Student: Which surface of the target, a thioesterase from a Burkholderiaceae bacterium, does this minibinder cover? Here are the sequences.

Target: MKHCEISQVFFSETYVVPAEQTARRLFRRLPHGKDYADRMIDAMATGYLVAVLESICVREMQMYLDQDEEVVVGSFVQCQHHAAIPPGAIMKVDGWVIGIGDHEATFWVQASDEHEVVCEGKIRFAVVQRAQMEIKIQRKCEAIERRELFAAS

Starting binder: GMTEEEREELMKEVRKLMRKIQKEFLEKGSIPEDVSRKMRRAFRRARNAESPEEVKEVMAKFEAEMEKELQ

Here is the predicted structure of the unmutated complex.
């Protein structure tokens, strides 16, 4: 990770809220939300809002990684979702790095529309070795396979 | 009063100031939590301001606070 260059990341851009990213759409896709999704507010879901904010931060970090050797993973999210924003609205997204470590970066982010601040948050990312992360994931996959074999017996 | 065009022009200057302060503190190693909180609060207050004069007042106060913190 190129520590000095990541530390100066600062972004400002717009995002048009897609019709697909409402609470109704999100909860229809979740097993536990199917019974109530149609009663949810027809506005951008907090989960999609966080995903959009995270995606911008990850994009900004990609240019400073050895893409063959390093991968960015989210490690902490704090989001205060102050106001609803409907599909079709133009959201202004601002953010900057507020902390940097040997293998991590923390961003502050804010989204607003023409009326008010919609949300603000802190998002922390770890930069990890791809091979090490893949090994850890494979161990969990193997444990799942063993559990399924045991349950079948 | 403030139009959206006036707001966006003033917000460009606000973002420029925030970027300057971010750079100065990160060159010293980190942004202390109290500085980070003041930056976030000033940015929010500037975005929610009802007049250009209010934006300029928020920014001037914030800038004076940051000069003390950078000493």
């Amino acid at each position: 990770m190129k520590h000095c260059e990541i530390s100066q990341v600062f972004f400002s851009e717009t995002y048009v809220v897609p019709a697909e990213q409402t609470a109704r759409r999100l909860f229809r896709r979740l097993p536990h939300g199917k019974d109530y999704a149609d009663r949810m507010i027809d506005a951008m879901a907090t989960g999609y809002l966080v995903a959009v904010l995270e995606s911008i931060c990850v994009r900004e970090m990609q240019m400073y990684l050895d893409q063959d050797e390093e991968v960015v993973v989210g490690s902490f999210v704090q989001c205060q979702h102050h106001a609803a924003i409907p599909p079709g609205a133009i959201m202004k997204v601002d953010g900057w790095v507020i902390g940097i470590g040997d293998h991590e970066a923390t961003f502050w982010v804010q989204a607003s529309d023409e009326h008010e601040v919609v949300c603000e948050g802190k998002i922390r990312f770890a930069v990890v070795q791809r091979a090490q992360m893949e090994i850890k994931i494979q161990r969990k996959c193997e444990a799942i396979e063993r559990r399924e074999l045991f349950a079948a017996s | 009063g403030m139009t959206e065009e006036e707001r966006e022009e003033l917000m460009k200057e606000v973002r420029k100031l925030m970027r300057k302060i971010q750079k100065e503190f990160l060159e010293k190693g980190s942004i202390p939590e109290d500085v980070s909180r003041k930056m976030r609060r000033a940015f929010r207050r500037a975005r929610n301001a009802e007049s250009p004069e209010e934006v300029k007042e928020v920014m001037a106060k914030f800038e004076a606070e940051m000069e003390k913190e950078l000493q």

Tutor: Two binder helices and the loop between them lie across a surface made mostly of strands. It displays the target's aromatic Phe10, Trp96 and Trp108, along with charged residues such as Asp94, Glu120 and Lys122. All structures and outcomes here are computed predictions of the interface, not measurements.

Student: The first candidate changes the binder's glutamate 33 to glutamine. Glu33, in the second helix, forms a salt bridge with the target's Lys122. True or false: this strengthens predicted binding.

Tutor: False; predicted binding gets weaker, so Glu33 stays. Gln33 has no lasting contact with the target. Losing the charge pair may contribute, though that need not be the whole explanation.

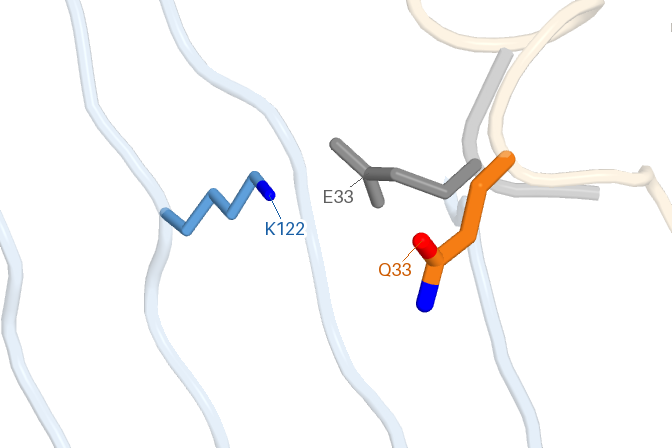
Glutamate 33 to glutamine near Lys122, with the old side chain in gray, the new one in orange and target residues in blue. Only one of the repeated predictions is pictured each time, with dashes for its possible hydrogen bonds; the description keeps to bonds found in a majority of the models.

Student: In the same helix, the binder's Phe43 rests on the target's Asp94, Trp96, Trp108 and Gln110. Does phenylalanine 43 to isoleucine favour or disfavour binding?

Tutor: It strongly disfavours predicted binding and is dropped. No reliable bound arrangement emerges, so there are no new contacts to read. With these neighbours, a smaller, branched side chain may fail to replace the broad ring.

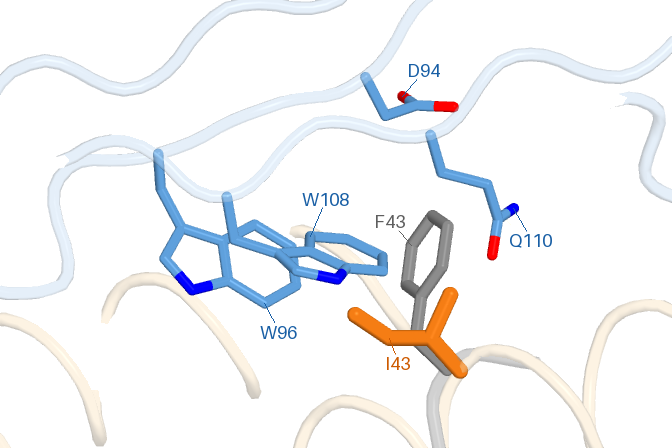
Phenylalanine 43 to isoleucine, overlaid on the earlier pose, with the target's Asp94, Trp96, Trp108 and Gln110.

Student: Next door, the binder's Arg44 pairs with the target's Glu120. Sort arginine 44 to glutamine: stronger binder, weaker binder or no change?

Tutor: No real change is predicted, and it isn't kept. Gln44 hydrogen bonds to the target's Gln110 and Glu120 and lies against Val117, which may make up for the salt bridge.

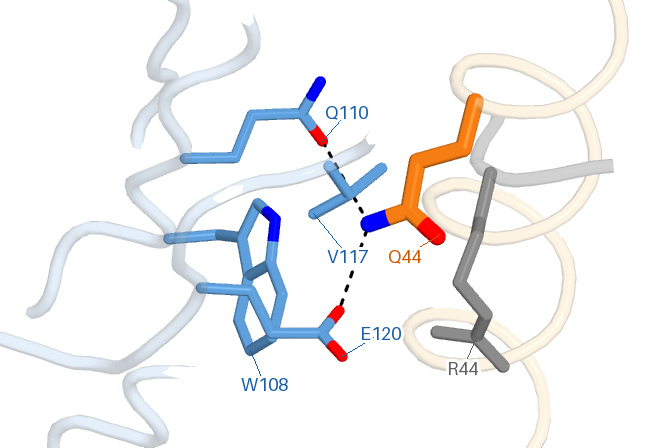
Arginine 44 to glutamine, with the target's Trp108, Gln110, Val117 and Glu120.

Student: Now two binder mutations together: glutamate 24 to lysine and arginine 44 to phenylalanine. Glu24, in the first helix, has no steady target contact, while Arg44 has its Glu120 bridge. Say whether the pair raises binding.

Tutor: It doesn't; predicted binding is flat, and neither is adopted. Lys24 also stays clear of the target, and Phe44 settles on the target's Val117. Nonpolar contact may be standing in for the charge pair.

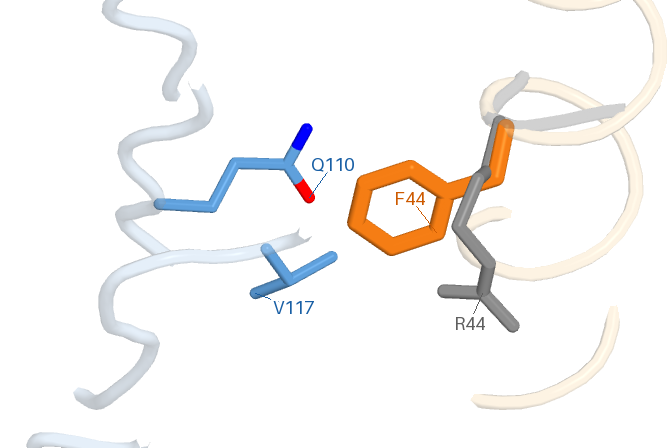
Arginine 44 to phenylalanine, with the old binder overlaid on the new pose, beside the target's Gln110 and Val117.

Student: Lys23, in the binder's first helix, leans on the target's Gln8. Does lysine 23 to threonine do anything to binding at all?

Tutor: Not really, it's predicted to be neutral, and Lys23 remains. The shorter threonine loses that contact, which suggests it contributes little.

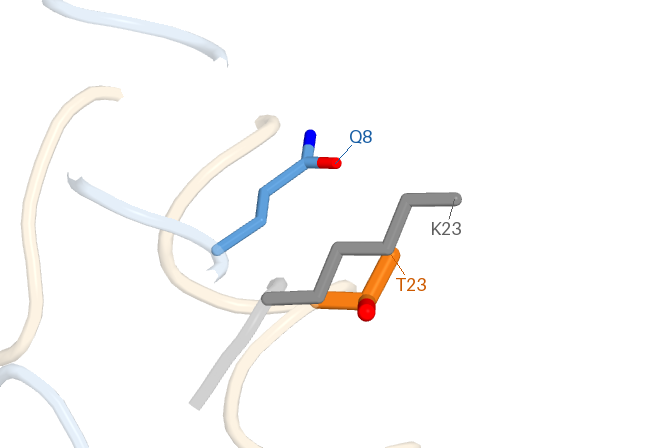
Lysine 23 to threonine, beside the target's Gln8.

Student: The next candidate changes the binder's glutamate 4 to valine and glutamate 33 to arginine. Glu4, early in the first helix, only grazes the target's Glu114; Glu33 pairs with Lys122. True or false: these strengthen binding.

Tutor: False; computed binding is essentially unchanged, so we still hold the starting design. Val4 rests against Glu114, while Arg33 makes no steady contact. A gain at one site might offset a loss at the other, or the Lys122 bridge may matter less than the glutamine result suggests.

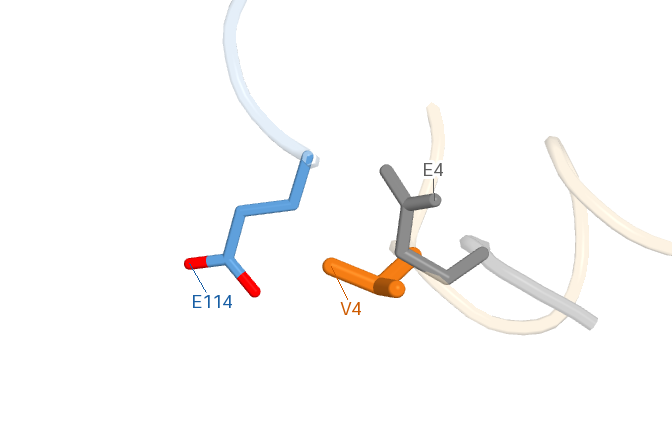
Glutamate 4 to valine, beside the target's Glu114.

Student: The binder's Arg19, in the first helix, lies on the target's Phe10 and hydrogen bonds to its backbone. Comment on whether arginine 19 to leucine favours binding.

Tutor: It disfavours binding in the prediction, so Arg19 stays. Leu19 touches Gln8 and Phe10, but its side chain cannot hydrogen bond. The binder's Gln22 also loses its bond to the target's Val9 backbone, so poorer polar pairing along this stretch is a plausible cause.

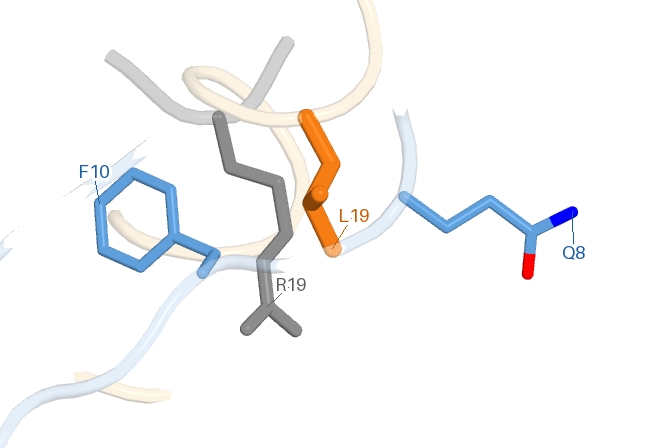
Arginine 19 to leucine, with the target's Gln8 and Phe10.

Student: One turn earlier, the binder's Arg15 touches the target's Phe10, hydrogen bonds to Ser12 and forms a salt bridge with Asp94. Which bin for lysine in its place, arginine 15 to lysine: stronger, weaker or no change?

Tutor: Stronger, by a large predicted margin, and this becomes the best design so far. Lys15 keeps only the Phe10 contact. Elsewhere, the binder's Leu26 gains the target's Ile98 and Ile100, and its Arg40 is no longer close to the like-charged Lys122. The helices may seat better, but the local contacts don't explain so large a gain.

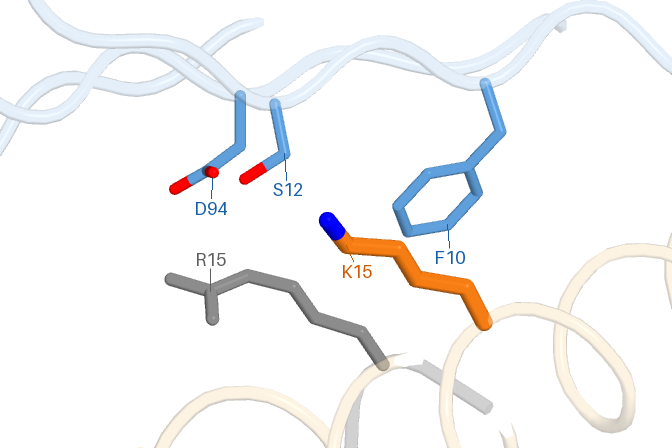
Arginine 15 to lysine, with the target's Phe10, Ser12 and Asp94.

Student: On that design, the first helix's Gln22 hydrogen bonds to the target backbone at Ser7, Val9 and Val97. Say whether glutamine 22 to alanine raises binding.

Tutor: It doesn't; it lowers predicted binding and is discarded. Ala22 makes no steady contact. Glutamine's amide can both donate and accept hydrogen bonds, which probably suits these exposed backbone groups; a methyl group can do neither.

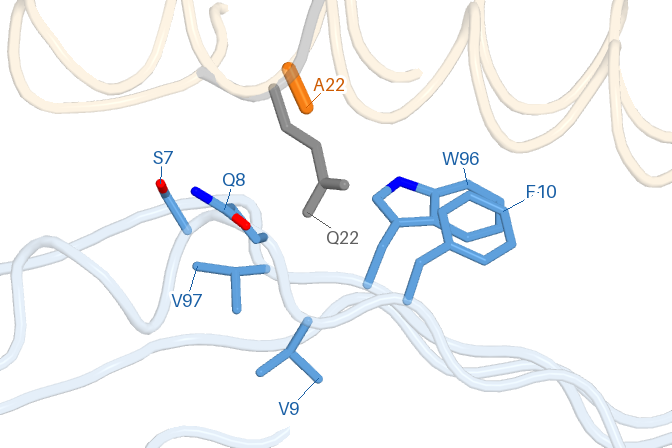
Glutamine 22 to alanine, with the target's Ser7, Gln8, Val9, Phe10, Trp96 and Val97.

Student: Next come the binder's isoleucine 31 to leucine and arginine 44 to lysine. Ile31, in the loop, nestles against the target's Ile98, and their backbones hydrogen bond. Arg44 now engages the target's Gln110, Val117 and Glu120. Do these mutations do anything to binding?

Tutor: Yes, they weaken it greatly in the prediction, and both are dropped. The complex has no trustworthy pose. Position 44 tolerates other residues, so altered branching at 31 is a suspect, but neither mutation is tested alone.

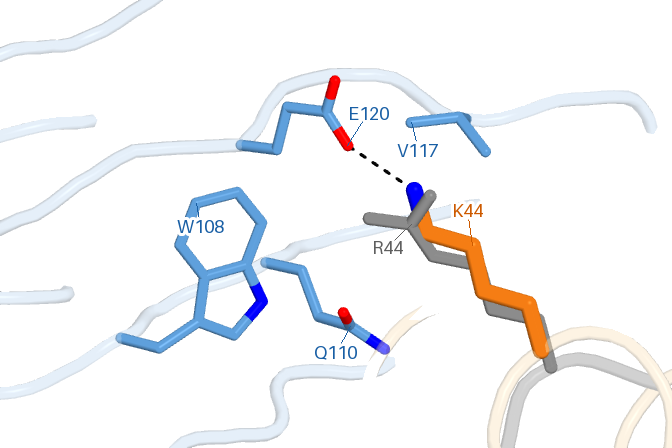
Arginine 44 to lysine, with the target's Trp108, Gln110, Val117 and Glu120.

Student: The binder's Arg40, in the second helix, lies across the target's Trp96 and Trp108. True or false: arginine 40 to glycine strengthens binding.

Tutor: True, predicted binding improves, and Gly40 joins Lys15 in the best design so far. Its backbone hydrogen bonds to the target's Gln110, and the binder's Glu33, Ser36 and Arg37 all gain contact with Trp108. Glycine usually costs helix stability, but here removing the side chain seems to let the helix sit closer.

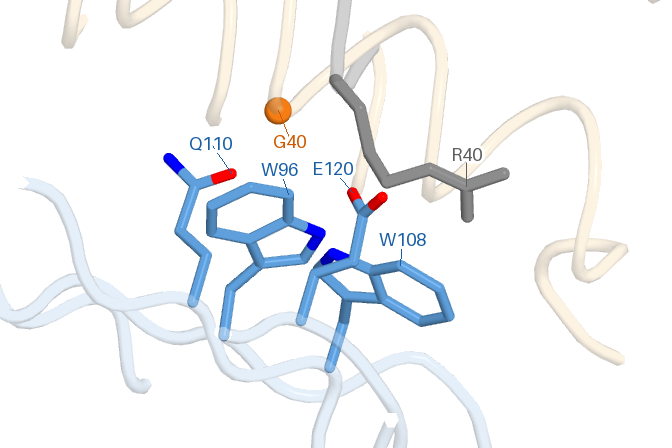
Arginine 40 to glycine, with the target's Trp96, Trp108, Gln110 and Glu120.

Student: So the binder's Glu33 now touches Trp108 as well as pairing with Lys122. Does glutamate 33 to aspartate favour or disfavour binding?

Tutor: It is predicted to do neither, and Glu33 is retained. Asp33 keeps both interactions and also rests against Lys122, so the shorter acid apparently reaches well enough.

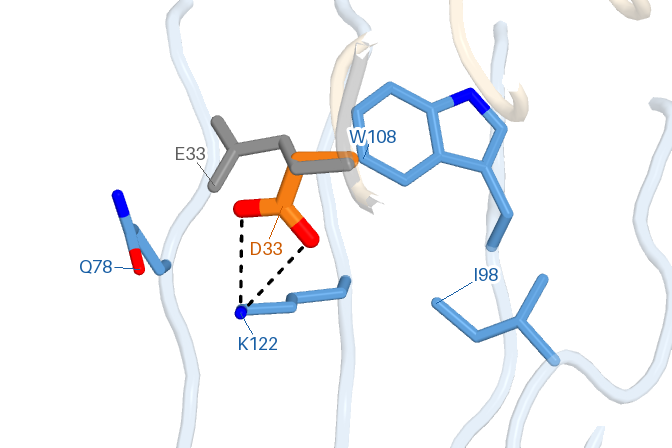
Glutamate 33 to aspartate, with the target's Gln78, Ile98, Trp108 and Lys122.

Student: Consider arginine 37 to leucine with arginine 47 to lysine, both in the binder's second helix. Arg37 lies on the target's Trp108 and pairs with Glu120. Arg47 touches the target's Lys92, pairs with Asp94 and hydrogen bonds to Ser112. Stronger, weaker or no change?

Tutor: A weaker binder, as modelled, so both arginines stay. Leu37 touches the same partners without the salt bridge, and Lys47 keeps Lys92 and Asp94 but loses Ser112. Either lost polar interaction could be responsible.

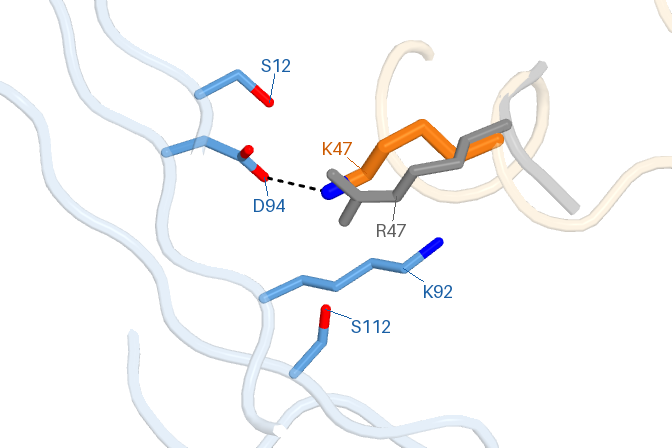
Arginine 47 to lysine, with the target's Ser12, Lys92, Asp94 and Ser112.

Student: Now the binder takes phenylalanine 43 to isoleucine and arginine 44 to phenylalanine. In this design Phe43 contacts the target's Phe10, Ser12 and Asp94, while Arg44 hydrogen bonds to Gln110 and touches Val117. Say whether the pair raises binding.

Tutor: It does, according to the prediction, and both enter the best design so far. Ile43 fits against the target's Phe10 and Trp96, and Phe44 spreads over Ser112, His115, Glu116 and Val117. The binder's Arg41 also gains a salt bridge with Glu120. Earlier, Ile43 fares badly and Phe44 appears in a neutral candidate. They may complement each other or depend on Lys15 and Gly40; neither earns the credit alone.

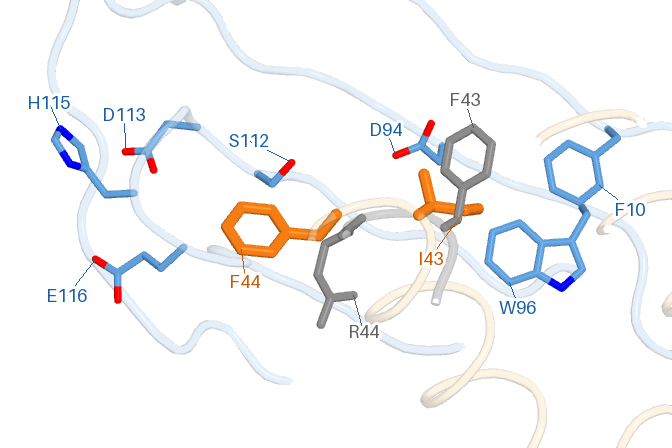
Phenylalanine 43 to isoleucine and arginine 44 to phenylalanine, with the target's Phe10, Asp94, Trp96, Ser112, Asp113, His115 and Glu116.

Student: The binder's Ser36, in the second helix, sits against the target's Trp108. Does serine 36 to phenylalanine do anything to binding?

Tutor: Yes, it sharply weakens predicted binding, so Ser36 stays. Phe36 reaches the target's Ile98 and Trp108, and its backbone bonds to Trp108. But the binder's Ile31 loses both its packing and its backbone bond with Ile98, and Glu33 loses its salt bridge. The ring probably crowds the loop away.

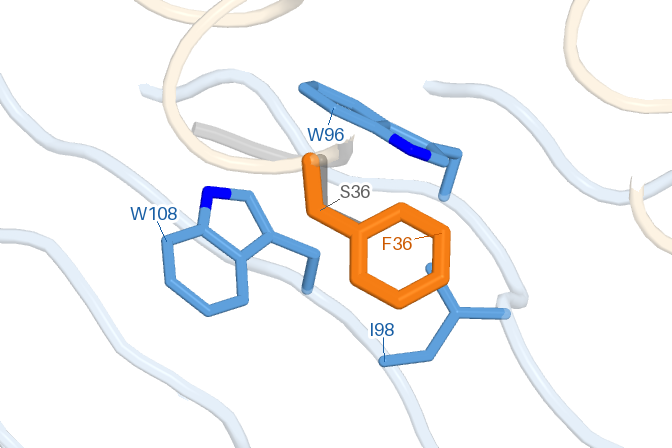
Serine 36 to phenylalanine, with the target's Trp96, Ile98 and Trp108.

Student: The binder's Phe44 covers the target's Ser112, His115, Glu116 and Val117. True or false: phenylalanine 44 to tyrosine strengthens binding.

Tutor: False; predicted binding is about the same, and Phe44 remains. Tyr44 covers much the same patch and hydrogen bonds to the backbone of His115 and Glu116. Those bonds may merely repay the cost of taking the hydroxyl out of water.

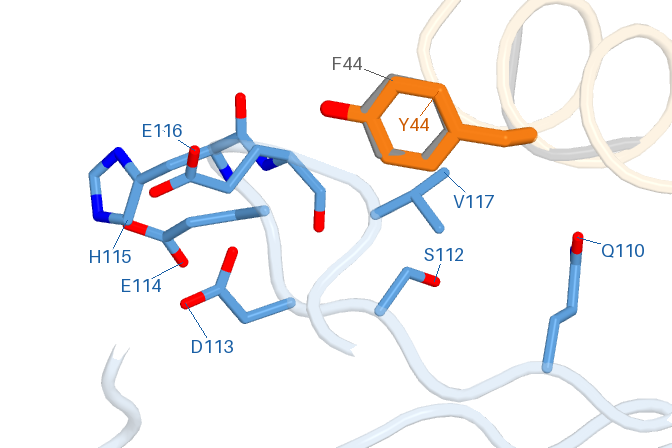
Phenylalanine 44 to tyrosine, with the target's Gln110, Ser112, Asp113, Glu114, His115, Glu116 and Val117.

Student: Which design comes out best overall?

Tutor: The one carrying Lys15, Gly40, Ile43 and Phe44. It is predicted to bind far better than the start, with a confidently modelled interface.

Final binder: GMTEEEREELMKEVKKLMRKIQKEFLEKGSIPEDVSRKMGRAIFRARNAESPEEVKEVMAKFEAEMEKELQ

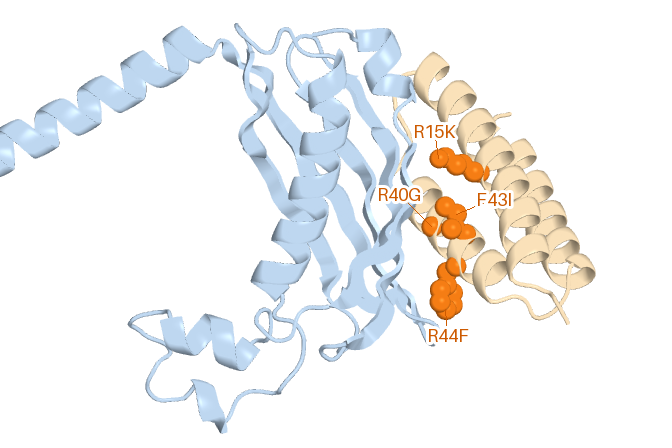
The final complex, with the target in pale blue, the binder in pale orange and side chains that differ from the start as orange spheres.

Student: What does this target want from a binder?

Tutor: On the first helix, the predictions favour glutamine at 22 to bond with the target's backbone, and lysine at 15 and arginine at 19 beside the target's Phe10. In the loop, they support keeping Ile31 against the target's Ile98.

On the second helix, they favour small residues facing the target's tryptophans, serine at 36 and glycine at 40. In that setting, isoleucine at 43 works with an aromatic ring at 44 over the target's Val117. An acid at 33 suits the target's Lys122, though its importance is uncertain, and arginines at 37 and 47 meet Glu120 and Asp94.

They argue against a bulky ring at 36, stripping the polar groups from 19 or 22, and putting isoleucine at 43 without the accompanying changes.